Designing a nanobody against an ANTAR domain-containing protein

The target is an ANTAR domain-containing protein from Methanotrichaceae, possibly just one domain of it: MKTKEMEKMDEVVREIGTGPLCMNESLLKEVRTTLLEKGYAAAEVMVSQRSGSDEQGEISRALAICQRYKLSSEAAAKVVESLNVIKSGRW

The starting nanobody, numbered sequentially along its chain, is: EVQLVESGGGLVQAGGSLRLFCAASGFTVSDYVIAWLRQAPGKRREWVALILSSGWIVYADSVKDRFTISRDNAKNTVSLQMNSLKPEDTAIYFCARFSNNSFDLWGQGTQVTVSS

Folding the sequences together gives this model.
Amino acid sequence: MKTKEMEKMDEVVREIGTGPLCMNESLLKEVRTTLLEKGYAAAEVMVSQRSGSDEQGEISRALAICQRYKLSSEAAAKVVESLNVIKSGRW
Amino acid sequence: EVQLVESGGGLVQAGGSLRLFCAASGFTVSDYVIAWLRQAPGKRREWVALILSSGWIVYADSVKDRFTISRDNAKNTVSLQMNSLKPEDTAIYFCARFSNNSFDLWGQGTQVTVSS
């Protein structure tokens, strides 16, 4: 049985997937770790300091969507992990 | 030695059902993200369903509500129940392990053919 948060996570993955996905897999891993250890604000700052404007924009969009759905930072980290998997399976 | 082995593919009529199995050896499936992907002739490979180590499951929109991924930790297997099959589901189905930011282990694939 899915929890309410798991239902939100499904919607978030679907919405993020309507746009471009980040190509930098190591950056996605760092975002996941930062969300778990330090939360959204730290993840946003870390992303804003990275090179690659397309990657920054894609990840910033994904974090904003997670926040709009009010996902915990733990749930957001799982969403970010799934994006890395989904991106690796599309081409 | 680590490996994944798919089974359960075959020929089925549209509207029918089929269950695929992915047996893992040399590692524990619940420690990794396991995914089902498929590739139809002349098409790009696409993900179908995934299950994270936490147990959270994500489906591609094209299969949502028709396919069910599940994990049996006692048997160290992941399965894919496919219902209401359509000719568009015809493909080779692969299970794969995601680790170190890539799919680092693949099964051989199992053919699913859905006739109209």

Every structure and binding outcome here is a computed prediction, and nothing has been measured.

The first mutant, W56I+I57N+F98M, is predicted to weaken binding relative to the starting design, our baseline. In CDR2, the nanobody's W56 lies against target M6, M9, V13, K78, V79 and S82 and hydrogen bonds to D10, which its neighbor I57 only grazes. F98 in CDR3 covers target N84, V85 and S88. The mutant cannot be placed reliably. Isoleucine lacks tryptophan's broad ring and hydrogen-bond donor, making W56I a plausible but unproven cause.

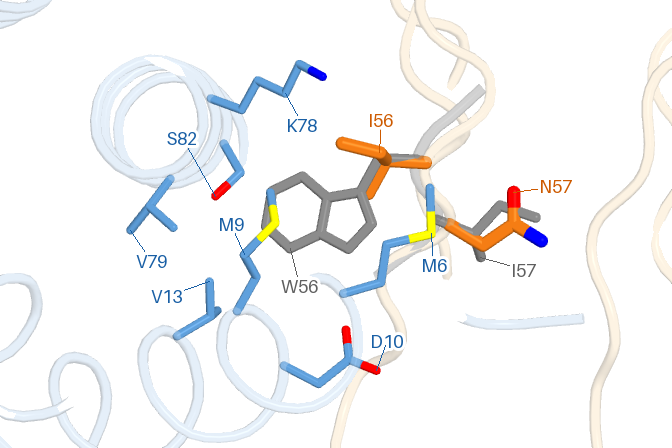
W56I+I57N laid onto the baseline pose near target M6, M9, D10 and V13, with old side chains gray, new ones orange and target residues blue. These views use one predicted model apiece and draw its polar contacts as dashes; some don't hold up in repeat predictions, and the text doesn't count them.

L50H+L52H+F103N is predicted to boost binding greatly. In CDR2, L50 touches target V85, and L52 touches target K78 and E81. Now H50 hydrogen bonds to target S82 while resting against V85 and I86, and H52 hydrogen bonds to target E81 and S82. In CDR3, N103 gives up phenylalanine's contacts with target V85, S88 and G89. Histidine offers both a flat ring and polar nitrogens, which probably suits this partly polar helix, though the mutations' shares cannot be separated. This mutant becomes the baseline.

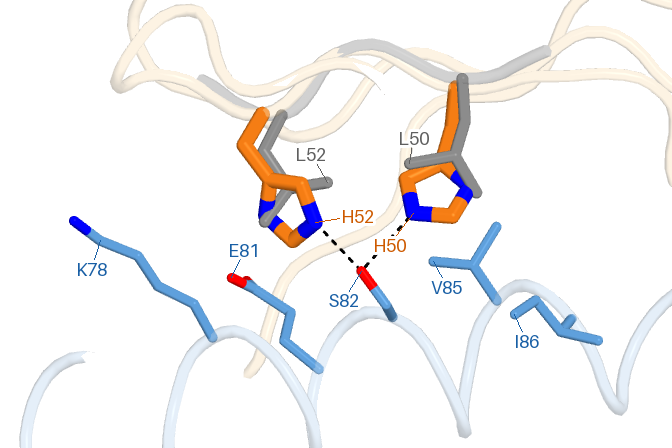
L50H+L52H beside target K78, E81, S82, V85 and I86.

With V33D+H50L, binding is predicted to weaken sharply. In CDR1, aspartate replaces a valine that rests against target E81, bringing like charges together. L50 still touches target S82 and V85 but cannot hydrogen bond, and the nanobody's H52 also loses S82. Repulsion and lost hydrogen bonds could both contribute.

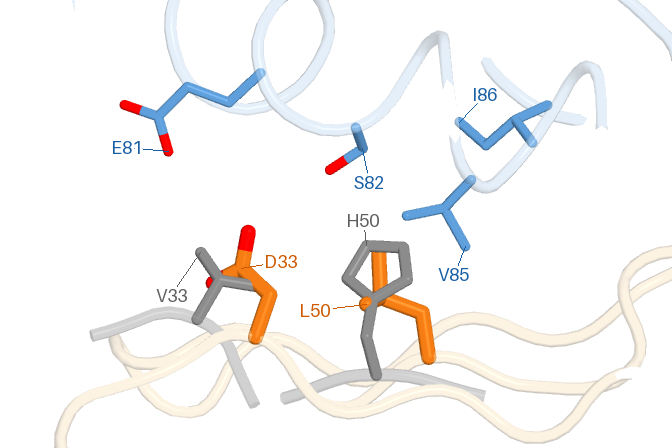
V33D+H50L near target E81, S82, V85 and I86.

V33P+N100G is also predicted to diminish binding greatly. P33 keeps valine's contact with target E81. In CDR3, N100 lies along target K29 and R32, hydrogen bonding to T33 and the backbone of K29, whereas glycine hardly reaches K29. That loss is the visible change, but proline could also strain CDR1.

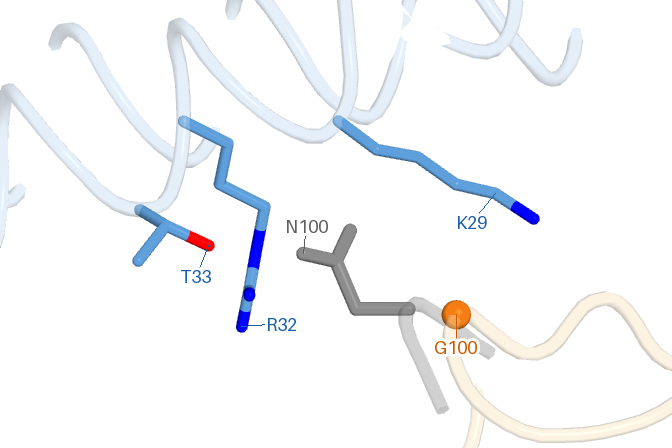
N100G near target K29, R32 and T33.

For S54R+S99T+N100Y, the prediction is much weaker binding. In the baseline, S54 of CDR2 just brushes target K78, and the backbone of S99 in CDR3 hydrogen bonds to target K29, beside the contacts of N100. Arginine could be repelled by K78, and the larger CDR3 residues could crowd their site, but there is no dependable structure to check.

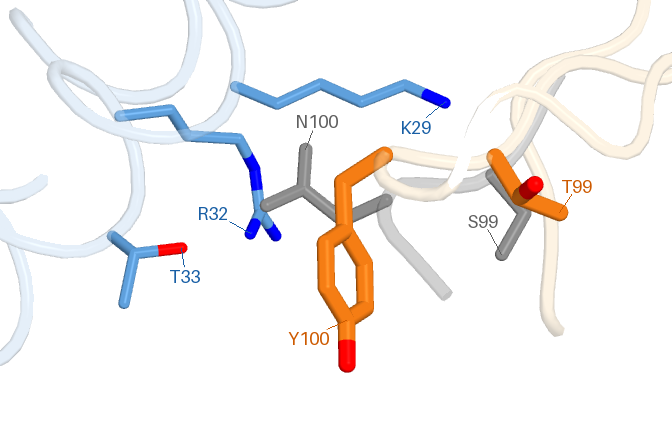
S99T+N100Y laid onto the baseline pose near target K29, R32 and T33.

I57T+N100L is predicted to leave binding about the same. T57, like isoleucine, scarcely meets target D10. L100 trades asparagine's hydrogen bonds for contact with target L28, K29, R32, E81 and N84, and the nanobody's S99 loses its backbone bond. Leucine's wider nonpolar contact may offset those losses. Neither mutation is kept.

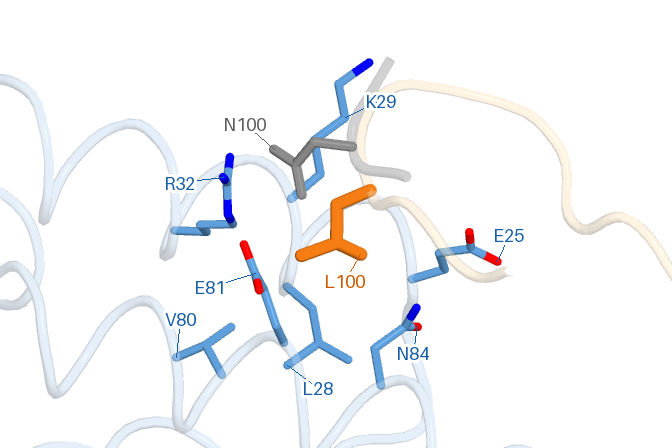
N100L among target L28, K29, R32, E81 and N84.

A35N+H52Y+F98Q is predicted to weaken binding severely, and its placement is uncertain. A35 in CDR1 sits at the edge of target V85, while F98 covers V85 and S88, so the mutant puts polar amides beside a nonpolar valine. Tyrosine may also be too long for histidine's place by target E81 and S82.

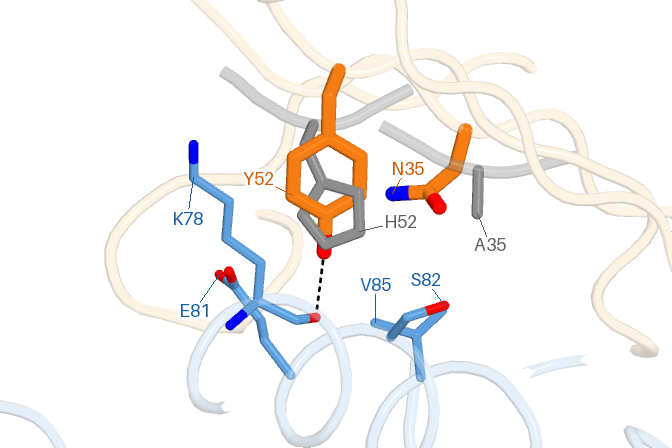
A35N+H52Y near target K78, E81, S82 and V85.

V33S+H50L+H52L brings a large predicted weakening of binding. S33 gains a hydrogen bond to target E81, but the leucines, while still touching that helix, make none of the histidines' bonds. The nanobody's N100 also loses its bonds to target K29 and T33. The new serine bond apparently cannot make up the difference.

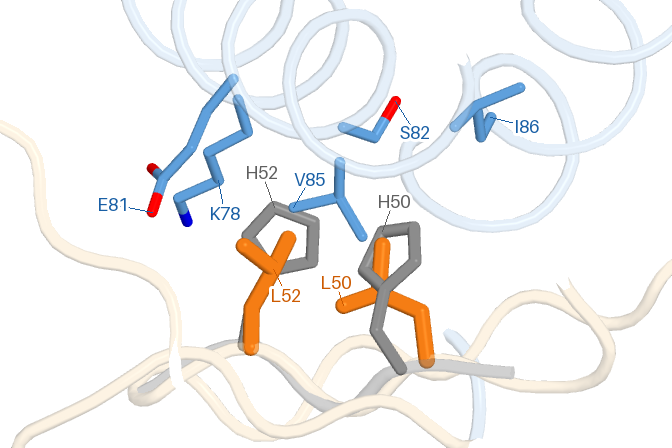
H50L+H52L beside target K78, E81, S82, V85 and I86.

Binding is predicted to diminish steeply with H52N+S99W. Asparagine is polar but shorter than histidine and may not reach both target E81 and S82. Tryptophan adds great bulk where the nanobody's backbone meets target K29. With no trustworthy model of the complex, both remain conjectures.

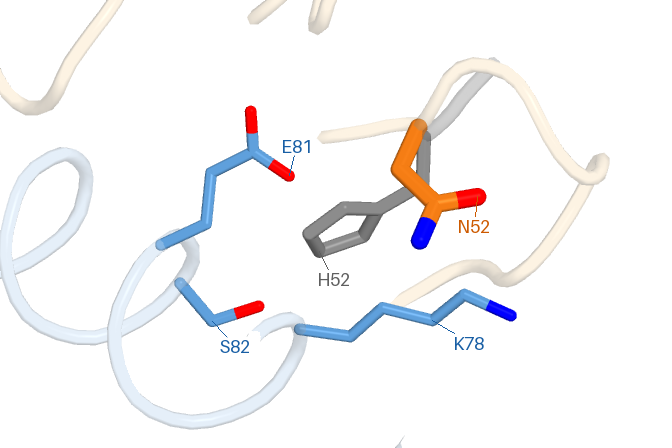
H52N laid onto the baseline pose near target K78, E81 and S82.

H52L+N100G makes little difference to predicted binding, and the baseline stays. L52 drops the hydrogen bonds to target E81 and S82 and leans on K78, while G100 only skims target K29. The contacts do not explain why these losses cost so little. Still, neither H52 nor N100 seems indispensable, which shifts suspicion in V33P+N100G toward the proline.

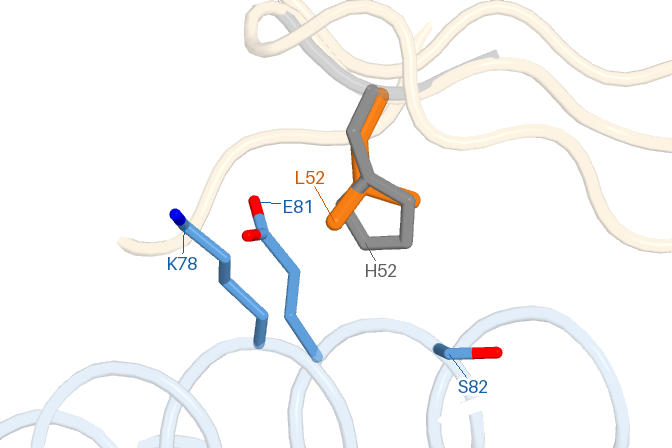
H52L near target K78, E81 and S82.

V33I+S54R+F98V is predicted to weaken binding greatly and yields no reliable arrangement. It enlarges the residue against target E81, again brings arginine near target K78, and removes the ring over target V85 and S88. Any of these could be responsible.

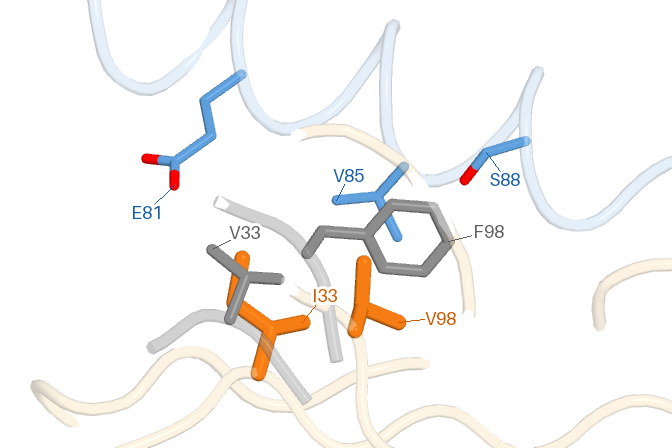
V33I+F98V near target E81, V85 and S88.

H50L+H52L+W56Y is predicted to diminish binding heavily, leaving the nanobody's position unresolved. Besides removing the histidines at target E81 and S82, it puts a smaller ring where tryptophan spans target M6, M9 and V13 and bonds to D10. Since leucines at 50 and 52 have already accompanied a large drop, we cannot blame tyrosine itself.

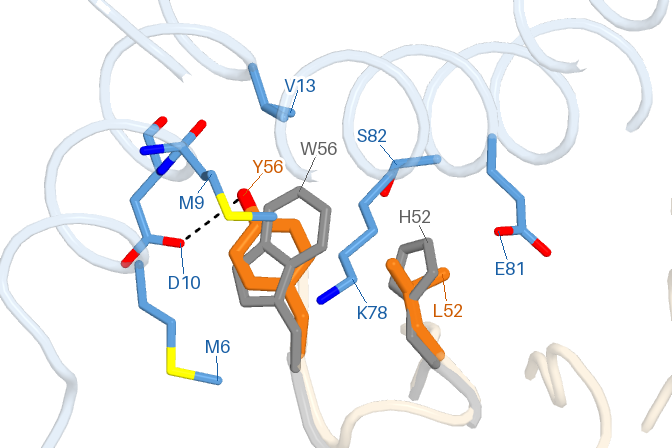
H52L+W56Y near target M6, M9, D10, V13, E81 and S82.

The related H50L+H52L+W56F is likewise predicted to weaken binding drastically, again without a credible placement. Phenylalanine could suit the target's methionines but has no donor for D10. The accompanying leucines again obscure what the ring change does alone.

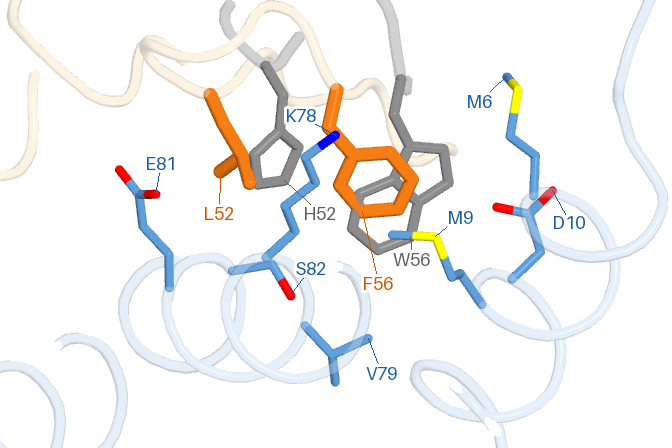
H52L+W56F near target M6, M9, D10, E81 and S82.

S99V+D104F leads to much weaker predicted binding. In CDR3, F104 removes a negative charge near target E25 and touches S88. However, the nanobody's F98 leaves S88, V99 lacks serine's backbone bond to target K29, and H52 loses its bond to target S82. A rearranged CDR3 may outweigh any relief of repulsion.

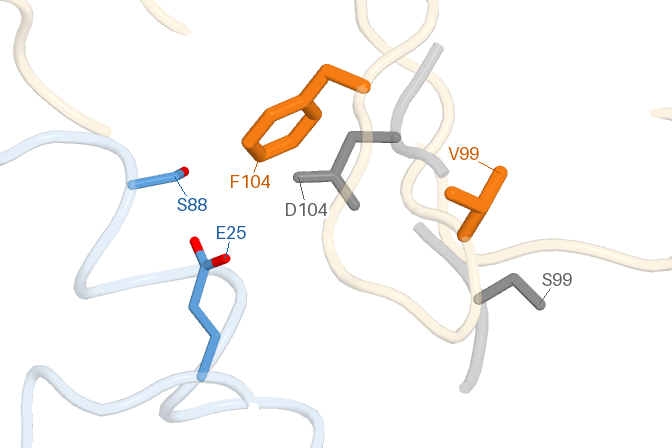
S99V+D104F near target E25 and S88.

S54F+D104T is predicted to strengthen binding. Where serine hardly reaches target K78, F54 lies against M6, M9 and K78, extending the patch covered by the nanobody's W56. T104 removes the like charge near target E25 and makes only marginal contact. The nanobody's V33 gains target V85 and its S102 backbone bonds to target K29, although the bonds from H52 to target S82 and from N100 to target K29 disappear. Added nonpolar contact and reduced repulsion are both plausible causes. Both mutations join the baseline.

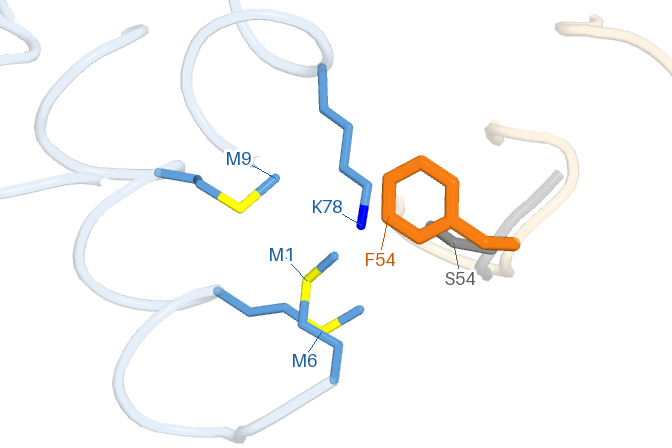
S54F beside target M1, M6, M9 and K78.

Against this new baseline, H52S+W56R is predicted to diminish binding sharply. Serine may be too short for histidine's bond to target E81. Arginine could in principle pair with target D10, but it brings charge into the largely nonpolar patch of M6, M9, V13 and V79. No convincing structure emerges to test either idea.

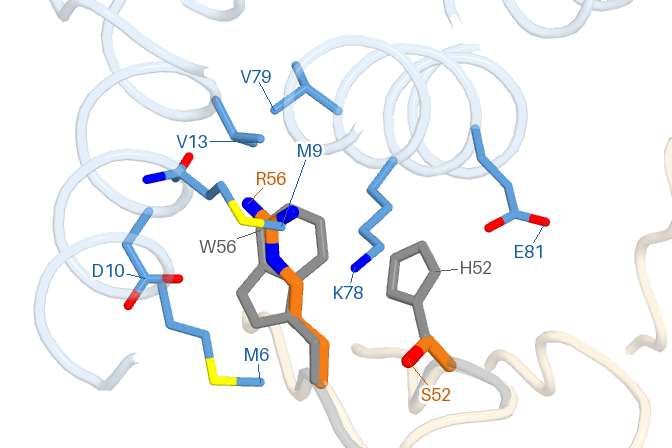
H52S+W56R laid onto the baseline pose near target M6, M9, D10, V13 and E81.

With V33I+F98L+S99W, predicted binding weakens greatly. W99 replaces the backbone bond with contacts to target K29, E81 and N84. Meanwhile I33 loses target E81, L98 loses target S88, and the nanobody's H52 shifts from target E81 to S82. The new contacts seem to come at the expense of the existing fit.

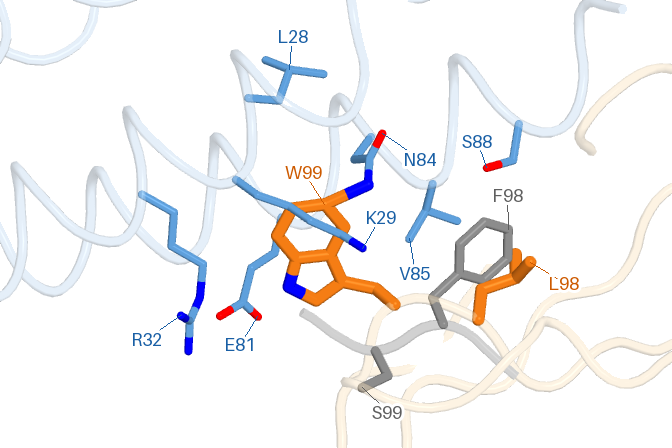
F98L+S99W among target K29, E81, N84, V85 and S88.

F98V+S99N+S102T, all in CDR3, is predicted to weaken binding markedly. V98 keeps target V85 but not S88, and both backbone bonds to target K29, from positions 99 and 102, are gone. The nanobody's V33 and H50 lose target V85 while its framework picks up target T18 and P20, suggesting that the whole binder shifts.

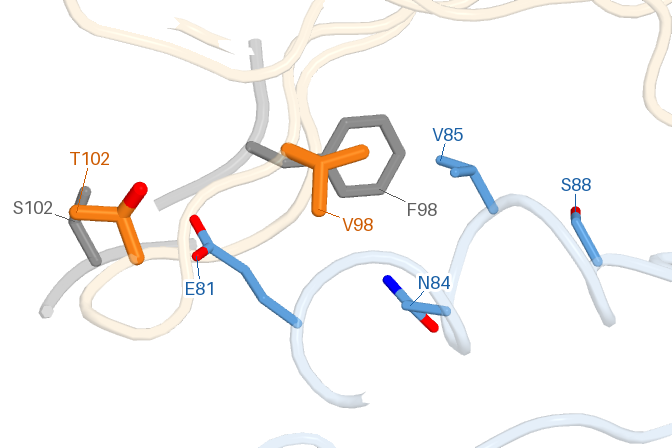
F98V+S102T near target E81, N84, V85 and S88.

H50L+H52L is predicted to diminish binding greatly, and the nanobody can no longer be positioned with confidence. Leucines cannot supply the bonds from H50 to target S82 and from H52 to target E81. This mutant isolates the pair, and because H52L was tolerated alongside N100G on the earlier baseline, H50 is probably the more important histidine.

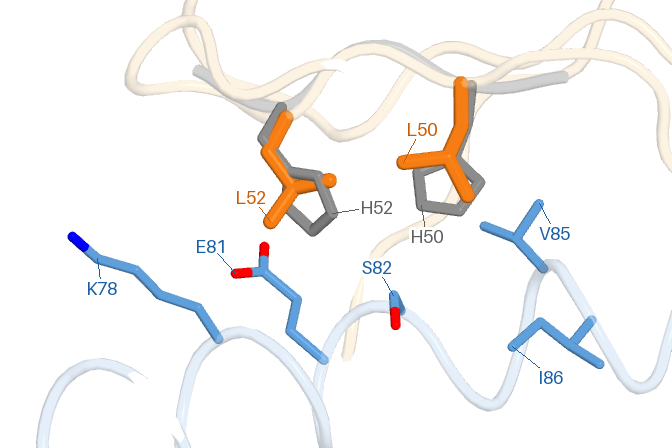
H50L+H52L near target K78, E81, S82, V85 and I86.

The best design overall carries L50H+L52H+S54F+F103N+D104T and is predicted to bind far more strongly than the start, with a confidently modelled interface: EVQLVESGGGLVQAGGSLRLFCAASGFTVSDYVIAWLRQAPGKRREWVAHIHSFGWIVYADSVKDRFTISRDNAKNTVSLQMNSLKPEDTAIYFCARFSNNSNTLWGQGTQVTVSS

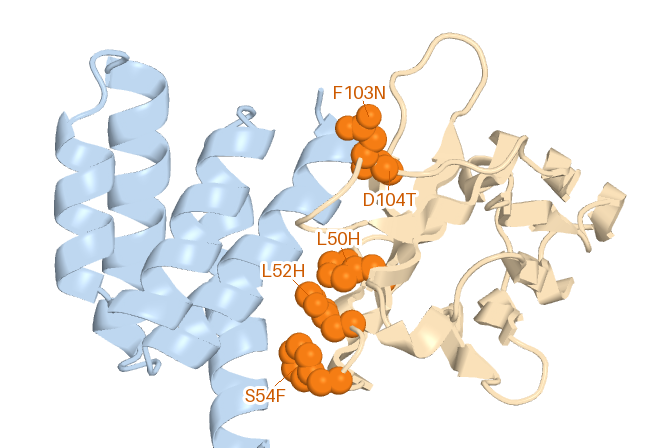
The final complex, with the target pale blue, the nanobody pale orange and side chains that differ from the start as orange spheres.

On the target helix bearing E81, S82 and V85, the predictions favor side chains that combine close contact with hydrogen bonding. Histidine at nanobody position 50 has the best support, with histidine at 52 useful but apparently more replaceable. Over target M6, M9 and K78 they favor large aromatics, F54 and W56, the latter also bonding to target D10. Nonpolar V33 and F98 cover target V85, while framework L37, R44, R45 and W47 meet the target's C-terminal end, from I86 to W91.

In CDR3, the predictions favor small serines at 99 and 102, whose backbones reach target K29, and a neutral threonine at 104 near target E25. Position 100 is more permissive, and 103 needs no steady contact. They disfavor leucines at both 50 and 52, and suggest avoiding an acid at 33 beside target E81 or arginine at 54 beside target K78. Every mutant that replaces V33, W56, F98 or S99 is predicted to bind more weakly, but each carries other mutations too, so keeping these residues is a precaution rather than a demonstrated requirement.